# Mutating a helical minibinder against a bacterial cupin

The starting design was a helical minibinder of 63 residues, and the modelling could not place it reliably on its target, a bacterial Cupin 2 conserved barrel domain protein.

Target sequence: MLSIVTPMVRHESEIESVEVKGEGISGVRKQILVGPNDGWQGYMRVFALEVGGNTPAHRHPWWHVNYVLEGEGTVFIDGVGHVVKAGSVAHIEGGKLHQFVNTGAVPLKFICLVPPEGDHY

Starting binder: SDEEEQFYYIYKYYAQNPKLRPAFKLAVKRNRKFLKKLKKKAKKGKLSKKGLAALALAALFAQ

In silico complex, binder last:
């Protein structure tokens, strides 16, 4: 059977990992696994945080859903820290101030789902 | 600012959990440029109370 355009199944090792740079961001790499360019109405992303690393402190109108793949850390939501580990799920409503921090001792890796407006500008 | 407030909560959490001190030191090291920005705002009298507290916690516990 011949697929003529985009393979429906890929391994994450085939997907570019980019450093997330910016003020108040440290130790973060991002991979966009699936997005609107694949015909999906959202983004499925993987973040990898080094020990002591943190995502930006952000507040935005769209929701996030997170699933932790590896490691341990803390997600701060409106100032309250919630410990997360492999298997943890977070649903962060729009408008909440949120930030993931690797408060553990090993790399923290998690899935982040957002709507199509949630990966950029 | 939201950033000042959130970093205060993060550093407070680290300060309350002494076993996380190695991670706290790394977090401060990784964010040195941002903390320098906060110090400049403090000199101009423009840093929030929570921003000042974040700087103090980093200085006291992340050395």
């Amino acid at each position: 059977m011949l697929s003529i355009v985009t393979p429906m199944v890929r391994h994450e090792s085939e997907i570019e990992s980019v450093e997330v740079k910016g003020e108040g961001i440290s130790g973060v790499r991002k991979q966009i696994l699936v997005g609107p360019n694949d015909g999906w109405q959202g983004y499925m992303r993987v973040f990898a945080l080094e020990v002591g690393g943190n995502t930006p402190a952000h507040r935005h109108p769209w929701w996030h859903v997170n699933y932790v793949l590896e490691g341990e850390g803390t997600v701060f939501i409106d100032g309250v820290g919630h410990v997360v580990k492999a298997g943890s799920v977070a649903h962060i409503e729009g408008g909440k101030l949120h930030q993931f921090v690797n408060t553990g001792a090993v790399p923290l890796k998690f899935i982040c789902l957002v709507p199509p407006e949630g990966d950029h500008y | 600012s939201d950033e000042e407030e959130q970093f205060y909560y993060i550093y407070k959490y680290y300060a309350q959990n002494p076993k996380l001190r190695p991670a706290f030191k790394l977090a401060v090291k990784r964010n040195r440029k941002f903390l320098k920005k906060l110090k400049k705002k403090a000199k101009k009298g423009k840093l929030s109370k929570k921003g000042l507290a974040a700087l103090a916690l980093a200085a006291l516990f992340a050395q």

All structures and binding changes here were computed, and none was confirmed by measurement. Each trial mutated the binder, building on the best design so far, and was judged against that design.

## Trial 1: Leu26Tyr + Phe34Val + Lys37Gln

All three positions lay in the binder's second helix, with no dependable target contacts. The variant showed a predicted loss of affinity and was dropped. Its placement was also uncertain, so the contacts offered no explanation, and no single mutation could be blamed.

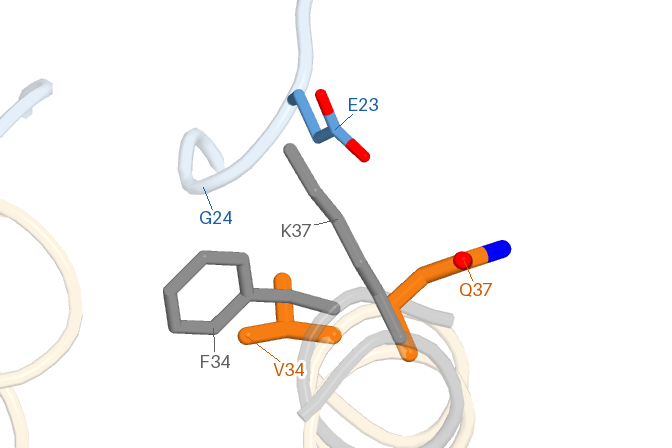
Phe34Val and Lys37Gln near target Glu23 and Gly24, with old side chains in gray, new ones in orange and target residues in blue. These views use one predicted model apiece and draw its polar contacts as dashes; the text goes by what most predictions agree on, which may be fewer bonds.

## Trial 2: Phe34Gln

Binder Phe34, which had no assignable partner, was now changed alone. This presumably left binding on par with the starting design, which was retained. Gln34 lay against target Glu23 and hydrogen-bonded to it, as an amide can with a carboxylate, but to no evident benefit.

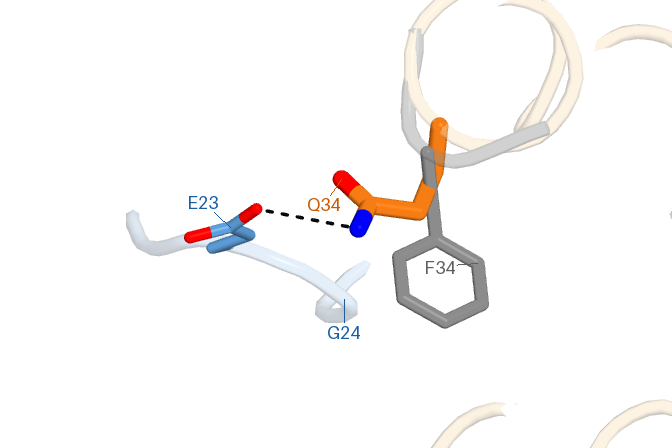
Phe34Gln with target Glu23 and Gly24.

## Trial 3: Arg30Lys

Arg30, in the binder's second helix and likewise without a defined partner, became another long, positive residue. The complex was predicted to form about as readily, and the mutation was not kept. The binder still had no settled position to interpret.

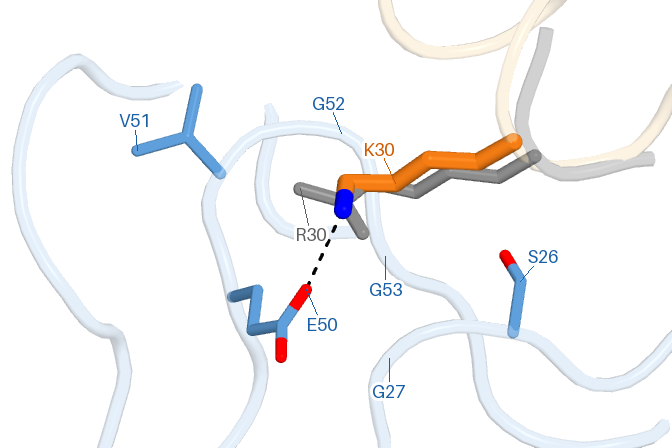
Arg30Lys with target Ser26, Gly27 and Glu50 through Gly53.

## Trial 4: Gln6Met + Leu26Ile + Arg30His

This trial changed Gln6 in the binder's first helix and Leu26 and Arg30 in its second, none of which had reliable contacts. Predicted affinity rose, and the variant became the best design so far.

Met6 nestled among target Ala57, Phe76, Leu97, His98 and Gln99, a partly hydrophobic patch suited to a flexible, nonpolar side chain. Ile26 met target Val51. His30 lay against target Ser26, Glu50 and Gly52, hydrogen-bonding to Ser26 and the backbone of Val51. Both helices apparently gained an anchor, though this trial could not divide the credit.

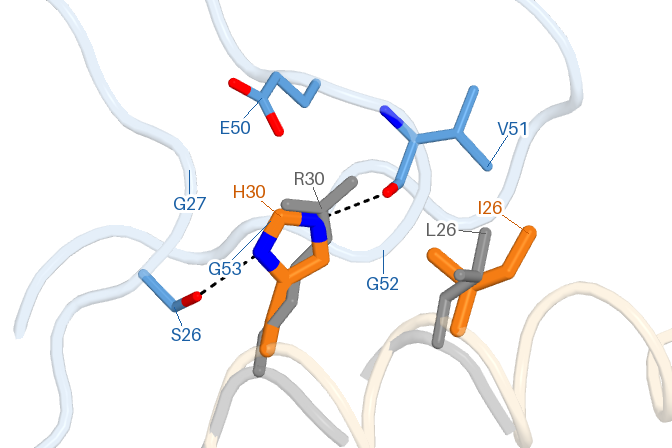
Arg30His and Leu26Ile with target Ser26, Gly27 and Glu50 through Gly53.

## Trial 5: Ile10Val

Ile10, in the binder's first helix, rested on the target's strand residues Phe76, Gln99 and Val101. Shortening it to valine gave a presumably superior binder, which was carried forward. Val10 kept target Phe76 and Val101 but released Gln99, while binder Tyr14 gained contact with Val101. The smaller side chain may have let the helix sit more comfortably against the strands.

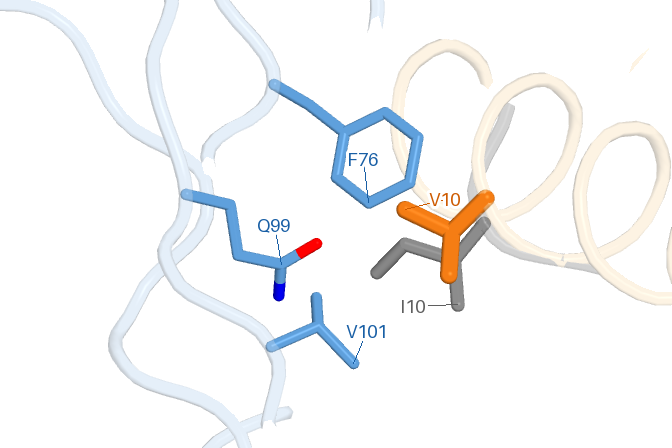
Ile10Val with target Phe76, Gln99 and Val101.

## Trial 6: Phe7Trp

Binder Phe7 touched Gly24 in a target loop. With tryptophan there, the modelled complex formed about as readily, so phenylalanine stayed. The larger ring reached target Asn54 and Gln99 instead, seemingly an even trade in this design.

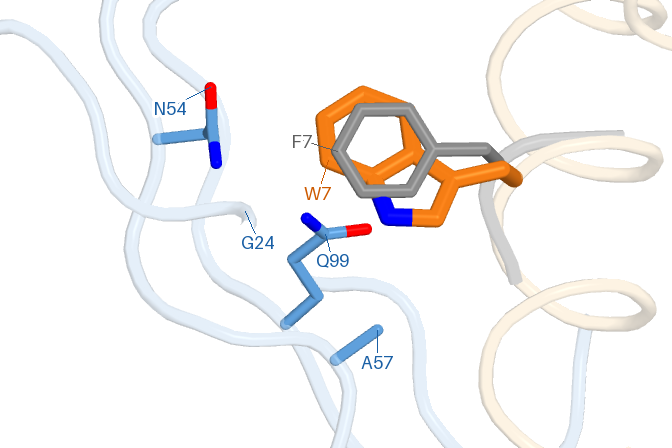
Phe7Trp with target Gly24, Asn54, Ala57 and Gln99.

## Trial 7: Glu3Asn

Glu3, early in the binder's first helix, sat near another negative charge, target Glu23. The asparagine variant had about the same predicted affinity and was set aside. Asn3 hydrogen-bonded to the backbone of Glu23, while binder Tyr14 lost target Val101. Either these effects offset each other or the repulsion had mattered little.

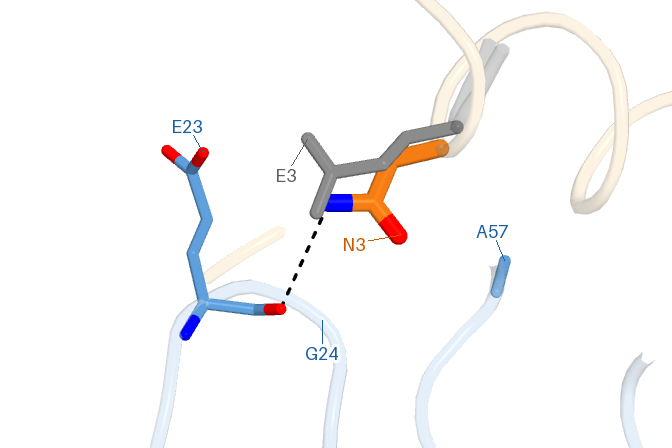
Glu3Asn with target Glu23, Gly24 and Ala57.

## Trial 8: Met6Leu

Binder Met6 spanned target Ala57, Phe76, Leu97, His98 and Gln99. Leucine presumably made the binder inferior to the best design so far, and was rejected. Leu6 missed Phe76, although binder Phe7 picked up target Ala57. Hydrophobicity alone was probably insufficient without methionine's unbranched reach.

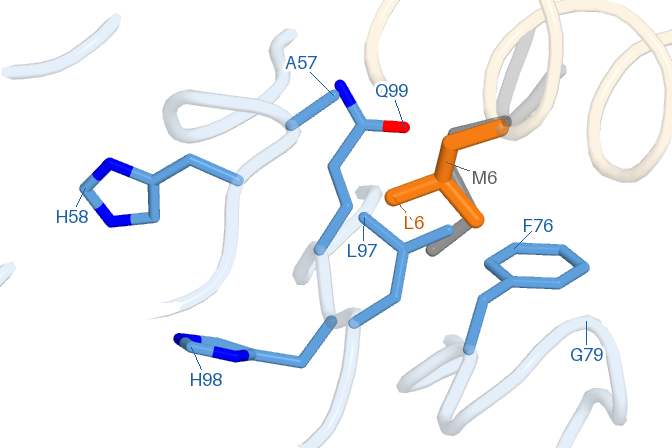
Met6Leu with target residues including Ala57, Phe76, Leu97, His98 and Gln99.

## Trial 9: His30Phe

Binder His30 lay among target loops, hydrogen-bonded to Ser26 and the Val51 backbone. With phenylalanine, the complex was expected to form less readily, so histidine remained. Phe30 covered target Ser26, Gly27, Glu50, Gly52 and Gly53 but made no hydrogen bonds. A new bond from binder Asn31 to target Ser26 apparently did not compensate. Glycine-rich loops expose polar backbone, which likely favored a polar partner.

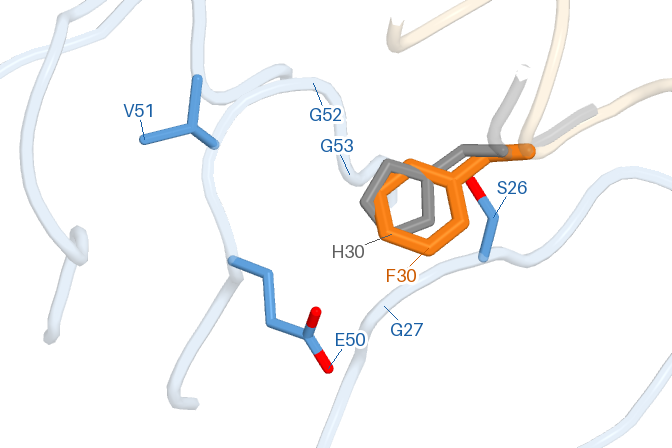
His30Phe with target Ser26, Gly27 and Glu50 through Gly53.

## Trial 10: Tyr9Leu

Tyr9, in the binder's first helix, leaned on target Gly79. Leucine brought a loss in predicted affinity and was discarded. It still touched Gly79, while binder Tyr13 lost target Thr74 and gained Thr103. A flat ring may cover a glycine better, but the contacts did not clearly explain the result.

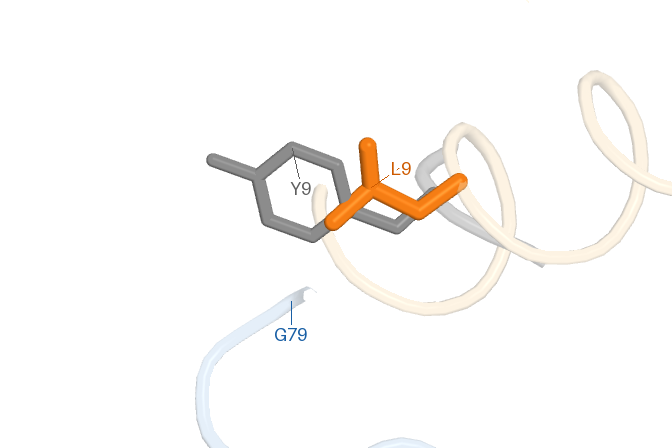
Tyr9Leu with target Gly79.

## Trial 11: Asp2Leu

Binder Asp2 formed a salt bridge with target Arg59 and touched Leu97. The leucine variant was modelled as an inferior binder, so aspartate was kept. Leu2 retained Leu97 but could not pair with the arginine, the likely cost. Binder Tyr14 also lost target Val101, though that had been tolerated in trial 7.

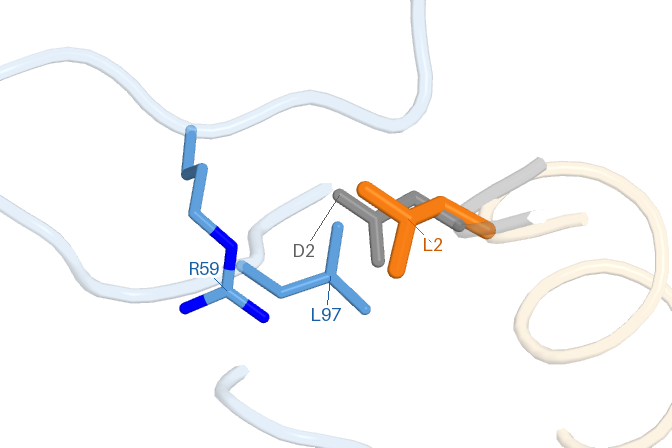
Asp2Leu with target Arg59 and Leu97.

## Trial 12: Glu3Ala

Binder Glu3, still close to the negative charge of target Glu23, was trimmed to alanine. The complex was computed to form about as readily, and Glu3 stayed. Ala3 only grazed target Ala57. Removing the charge had again brought no benefit, suggesting that the repulsion was weak.

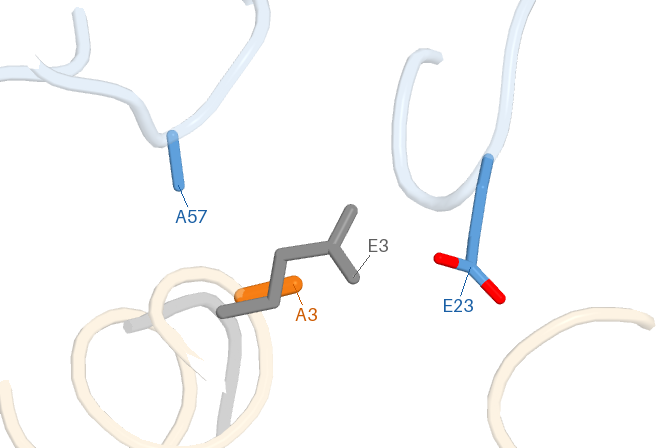
Glu3Ala with target Glu23 and Ala57.

## Trial 13: Met6Gln

Binder Met6, seated in the patch around target Phe76 and Leu97, reverted to its original glutamine. Predicted affinity fell, and methionine was retained.

Gln6 touched target Ala57, Phe76 and Gln99 but lost Leu97 and His98. Elsewhere, binder His30 lost its hydrogen bonds to target Ser26, and binder Phe7, Tyr13 and Asn31 changed contacts. This reversal isolated a contribution from Met6, probably because an amide of similar length suited the patch less well than a nonpolar thioether.

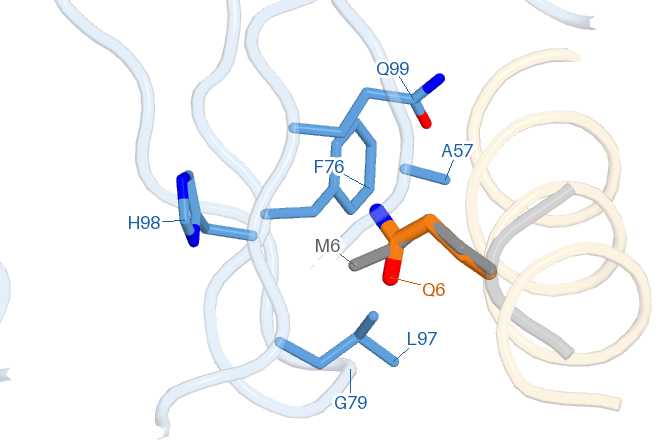
Met6Gln with target Ala57, Phe76, Gly79, Leu97, His98 and Gln99.

## Trial 14: Asp2Glu + Tyr14His + His30Asn

In the binder, Asp2 paired with target Arg59, Tyr14 covered target Val101 and Thr103, and His30 bonded to target Ser26 and Val51. Changing all three presumably made the binder far inferior, and the variant was dropped. It could no longer be positioned with confidence. Disturbing several footholds at once may have been too much, but the individual effects could not be separated.

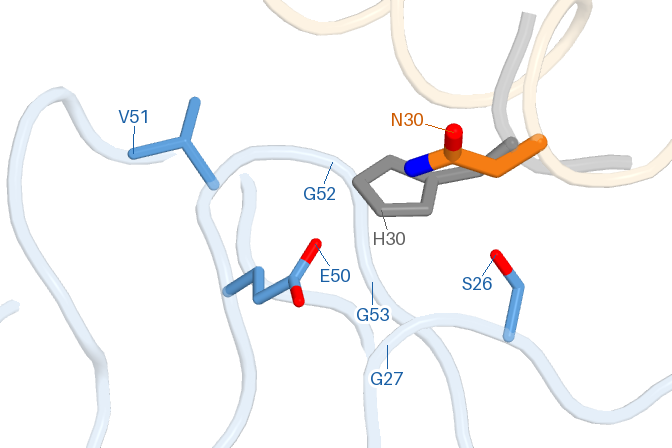
His30Asn with target Ser26, Gly27 and Glu50 through Gly53.

## Trial 15: Ala23Gln

Ala23, in the binder's second helix, only brushed target Thr103 and Gly104. With glutamine, the complex was predicted to form more readily, giving a new best design so far. Gln23 rested against target Gly104, binder His30 gained target Gly53, and binder Tyr13 lost target Thr74. The longer side chain may have closed a gap or helped reseat the helix.

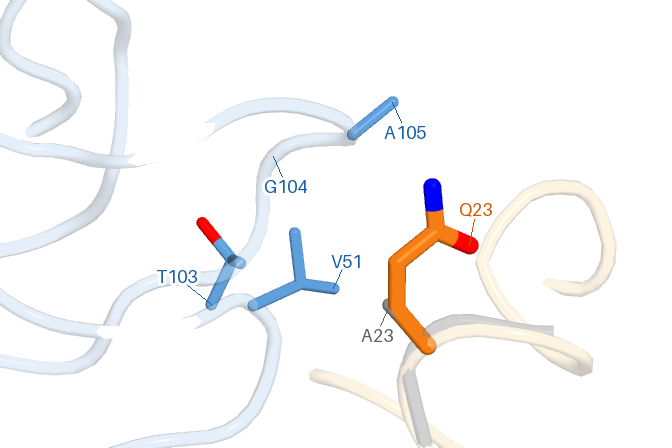
Ala23Gln with target Val51, Thr103, Gly104 and Ala105.

## Trial 16: Gln23Leu + His30Arg + Gln63Lys

Binder Gln23 touched target Gly104, His30 hydrogen-bonded to target Ser26, Glu50 and Val51, and the binder's terminal Gln63 had no lasting partner. The triple variant came out level in predicted affinity and was not adopted.

Leu23 reached target Gly104 and Ala105. Arg30 kept the bond to the target's Val51 backbone and formed a salt bridge with Glu50, while binder Asn31 took over hydrogen bonding to target Ser26. Arginine thus seemed a plausible polar substitute, although gains and losses among the mutations could have cancelled.

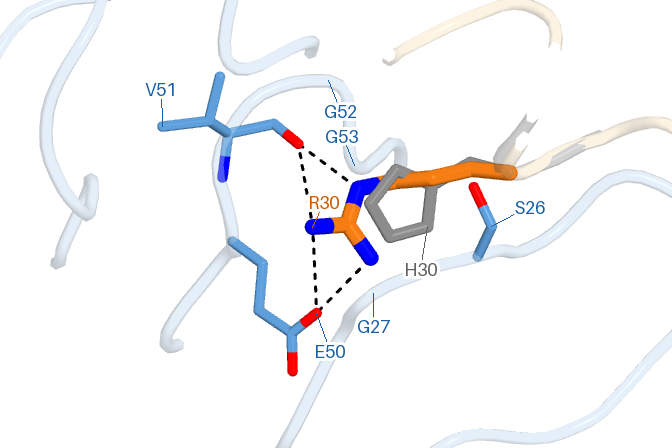
His30Arg with target Ser26, Gly27 and Glu50 through Gly53.

## Trial 17: Phe7Trp

Binder Phe7, still against target Gly24, was again replaced by tryptophan, now in a design carrying Gln23. The result was presumably a superior binder, and the mutation was kept. Trp7 met target Asn54 and Gln99 as before, while binder Gln23 lost target Gly104 and binder Phe34 lost target Gly24. Only Ala23Gln distinguished this from trial 6, so the benefit appeared to depend on context, in a way that Trp7's own contacts did not explain.

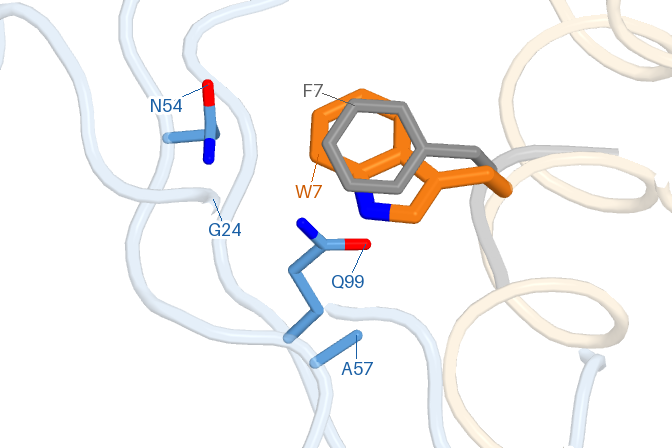
Phe7Trp with target Gly24, Asn54, Ala57 and Gln99.

## Trial 18: Met6Val

Binder Met6, bridging target Ala57, Phe76 and Leu97 through Gln99, became a short, branched valine. The modelled complex formed less readily, so methionine stayed. Val6 lost target Phe76 and His98, probably for lack of reach. New contacts from binder Glu5 to target Leu97 and binder Trp7 to target Ala57 apparently did not make up the difference.

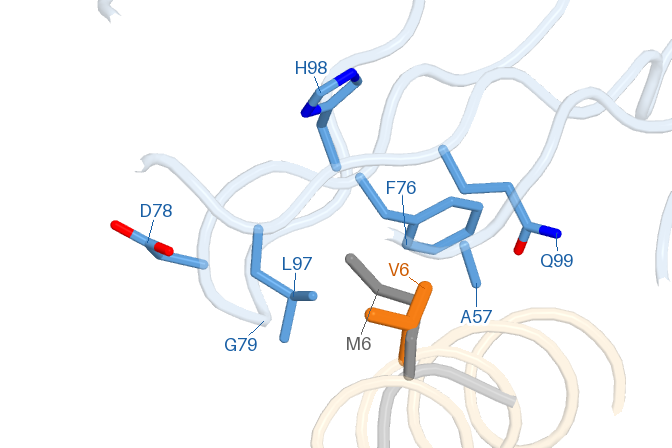
Met6Val with target residues including Ala57, Phe76, Leu97, His98 and Gln99.

## Trial 19: Glu3Ser

By now binder Glu3 only skimmed target Gly24 and Ala57. Serine left predicted affinity about unchanged and was not adopted. Ser3 made only glancing contact with Ala57, consistent with a position at the edge of the interface.

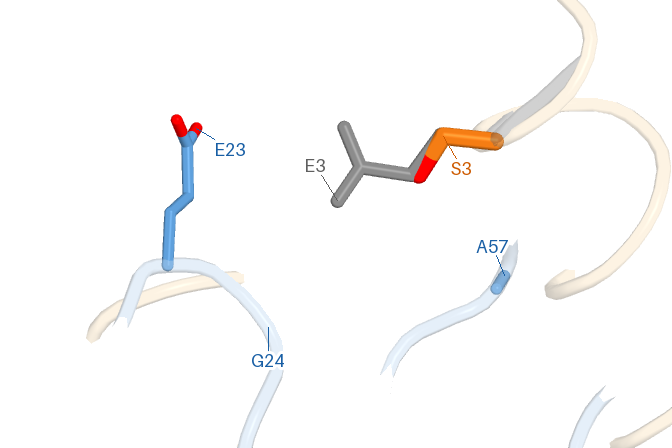
Glu3Ser with target Glu23, Gly24 and Ala57.

## The final design

The best design overall came from trial 17 and carried Gln6Met + Phe7Trp + Ile10Val + Ala23Gln + Leu26Ile + Arg30His. It was predicted to bind far better than the start, with a confidently modelled interface.

Final binder: SDEEEMWYYVYKYYAQNPKLRPQFKIAVKHNRKFLKKLKKKAKKGKLSKKGLAALALAALFAQ

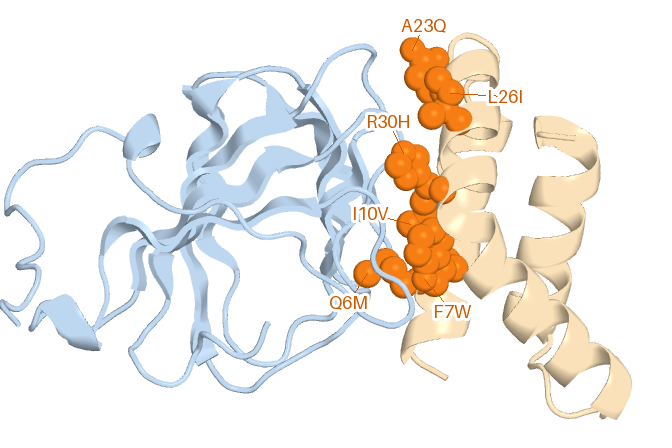
The whole final complex, with the target in pale blue, the binder in pale orange and side chains that differ from the start as orange spheres.

## What this target wants from a binder

Along the binder's first helix, the predictions favored a long, flexible, nonpolar side chain at position 6, where methionine spanned the patch around target Phe76, Leu97 and His98. They also favored aspartate at 2 to pair with target Arg59, and a compact valine at 10 against target Phe76 and Val101. Aromatic binder residues surrounded these: Trp7 on target Asn54 and Gln99, Tyr9 on target Gly79, and Tyr13 and Tyr14 around target Thr103. Trp7 helped only once Gln23 was present, and Tyr13 and Tyr14 were never tested individually.

On the second helix, the predictions favored glutamine over alanine at 23, and a residue at 30 that could reach and hydrogen-bond to the target's Ser26 and Val51 loops, as histidine did. Binder Ile26, Ala27, Asn31 and Lys37 completed the interface at target Val51, Gly52, Asn54 and Glu23 respectively, though their separate contributions were not established.

The predictions argued against leucine, valine or glutamine at binder position 6, leucine at 2 or 9, phenylalanine at 30, and especially the combination Asp2Glu + Tyr14His + His30Asn. Position 3 tolerated every replacement tried, with no predicted gain from any.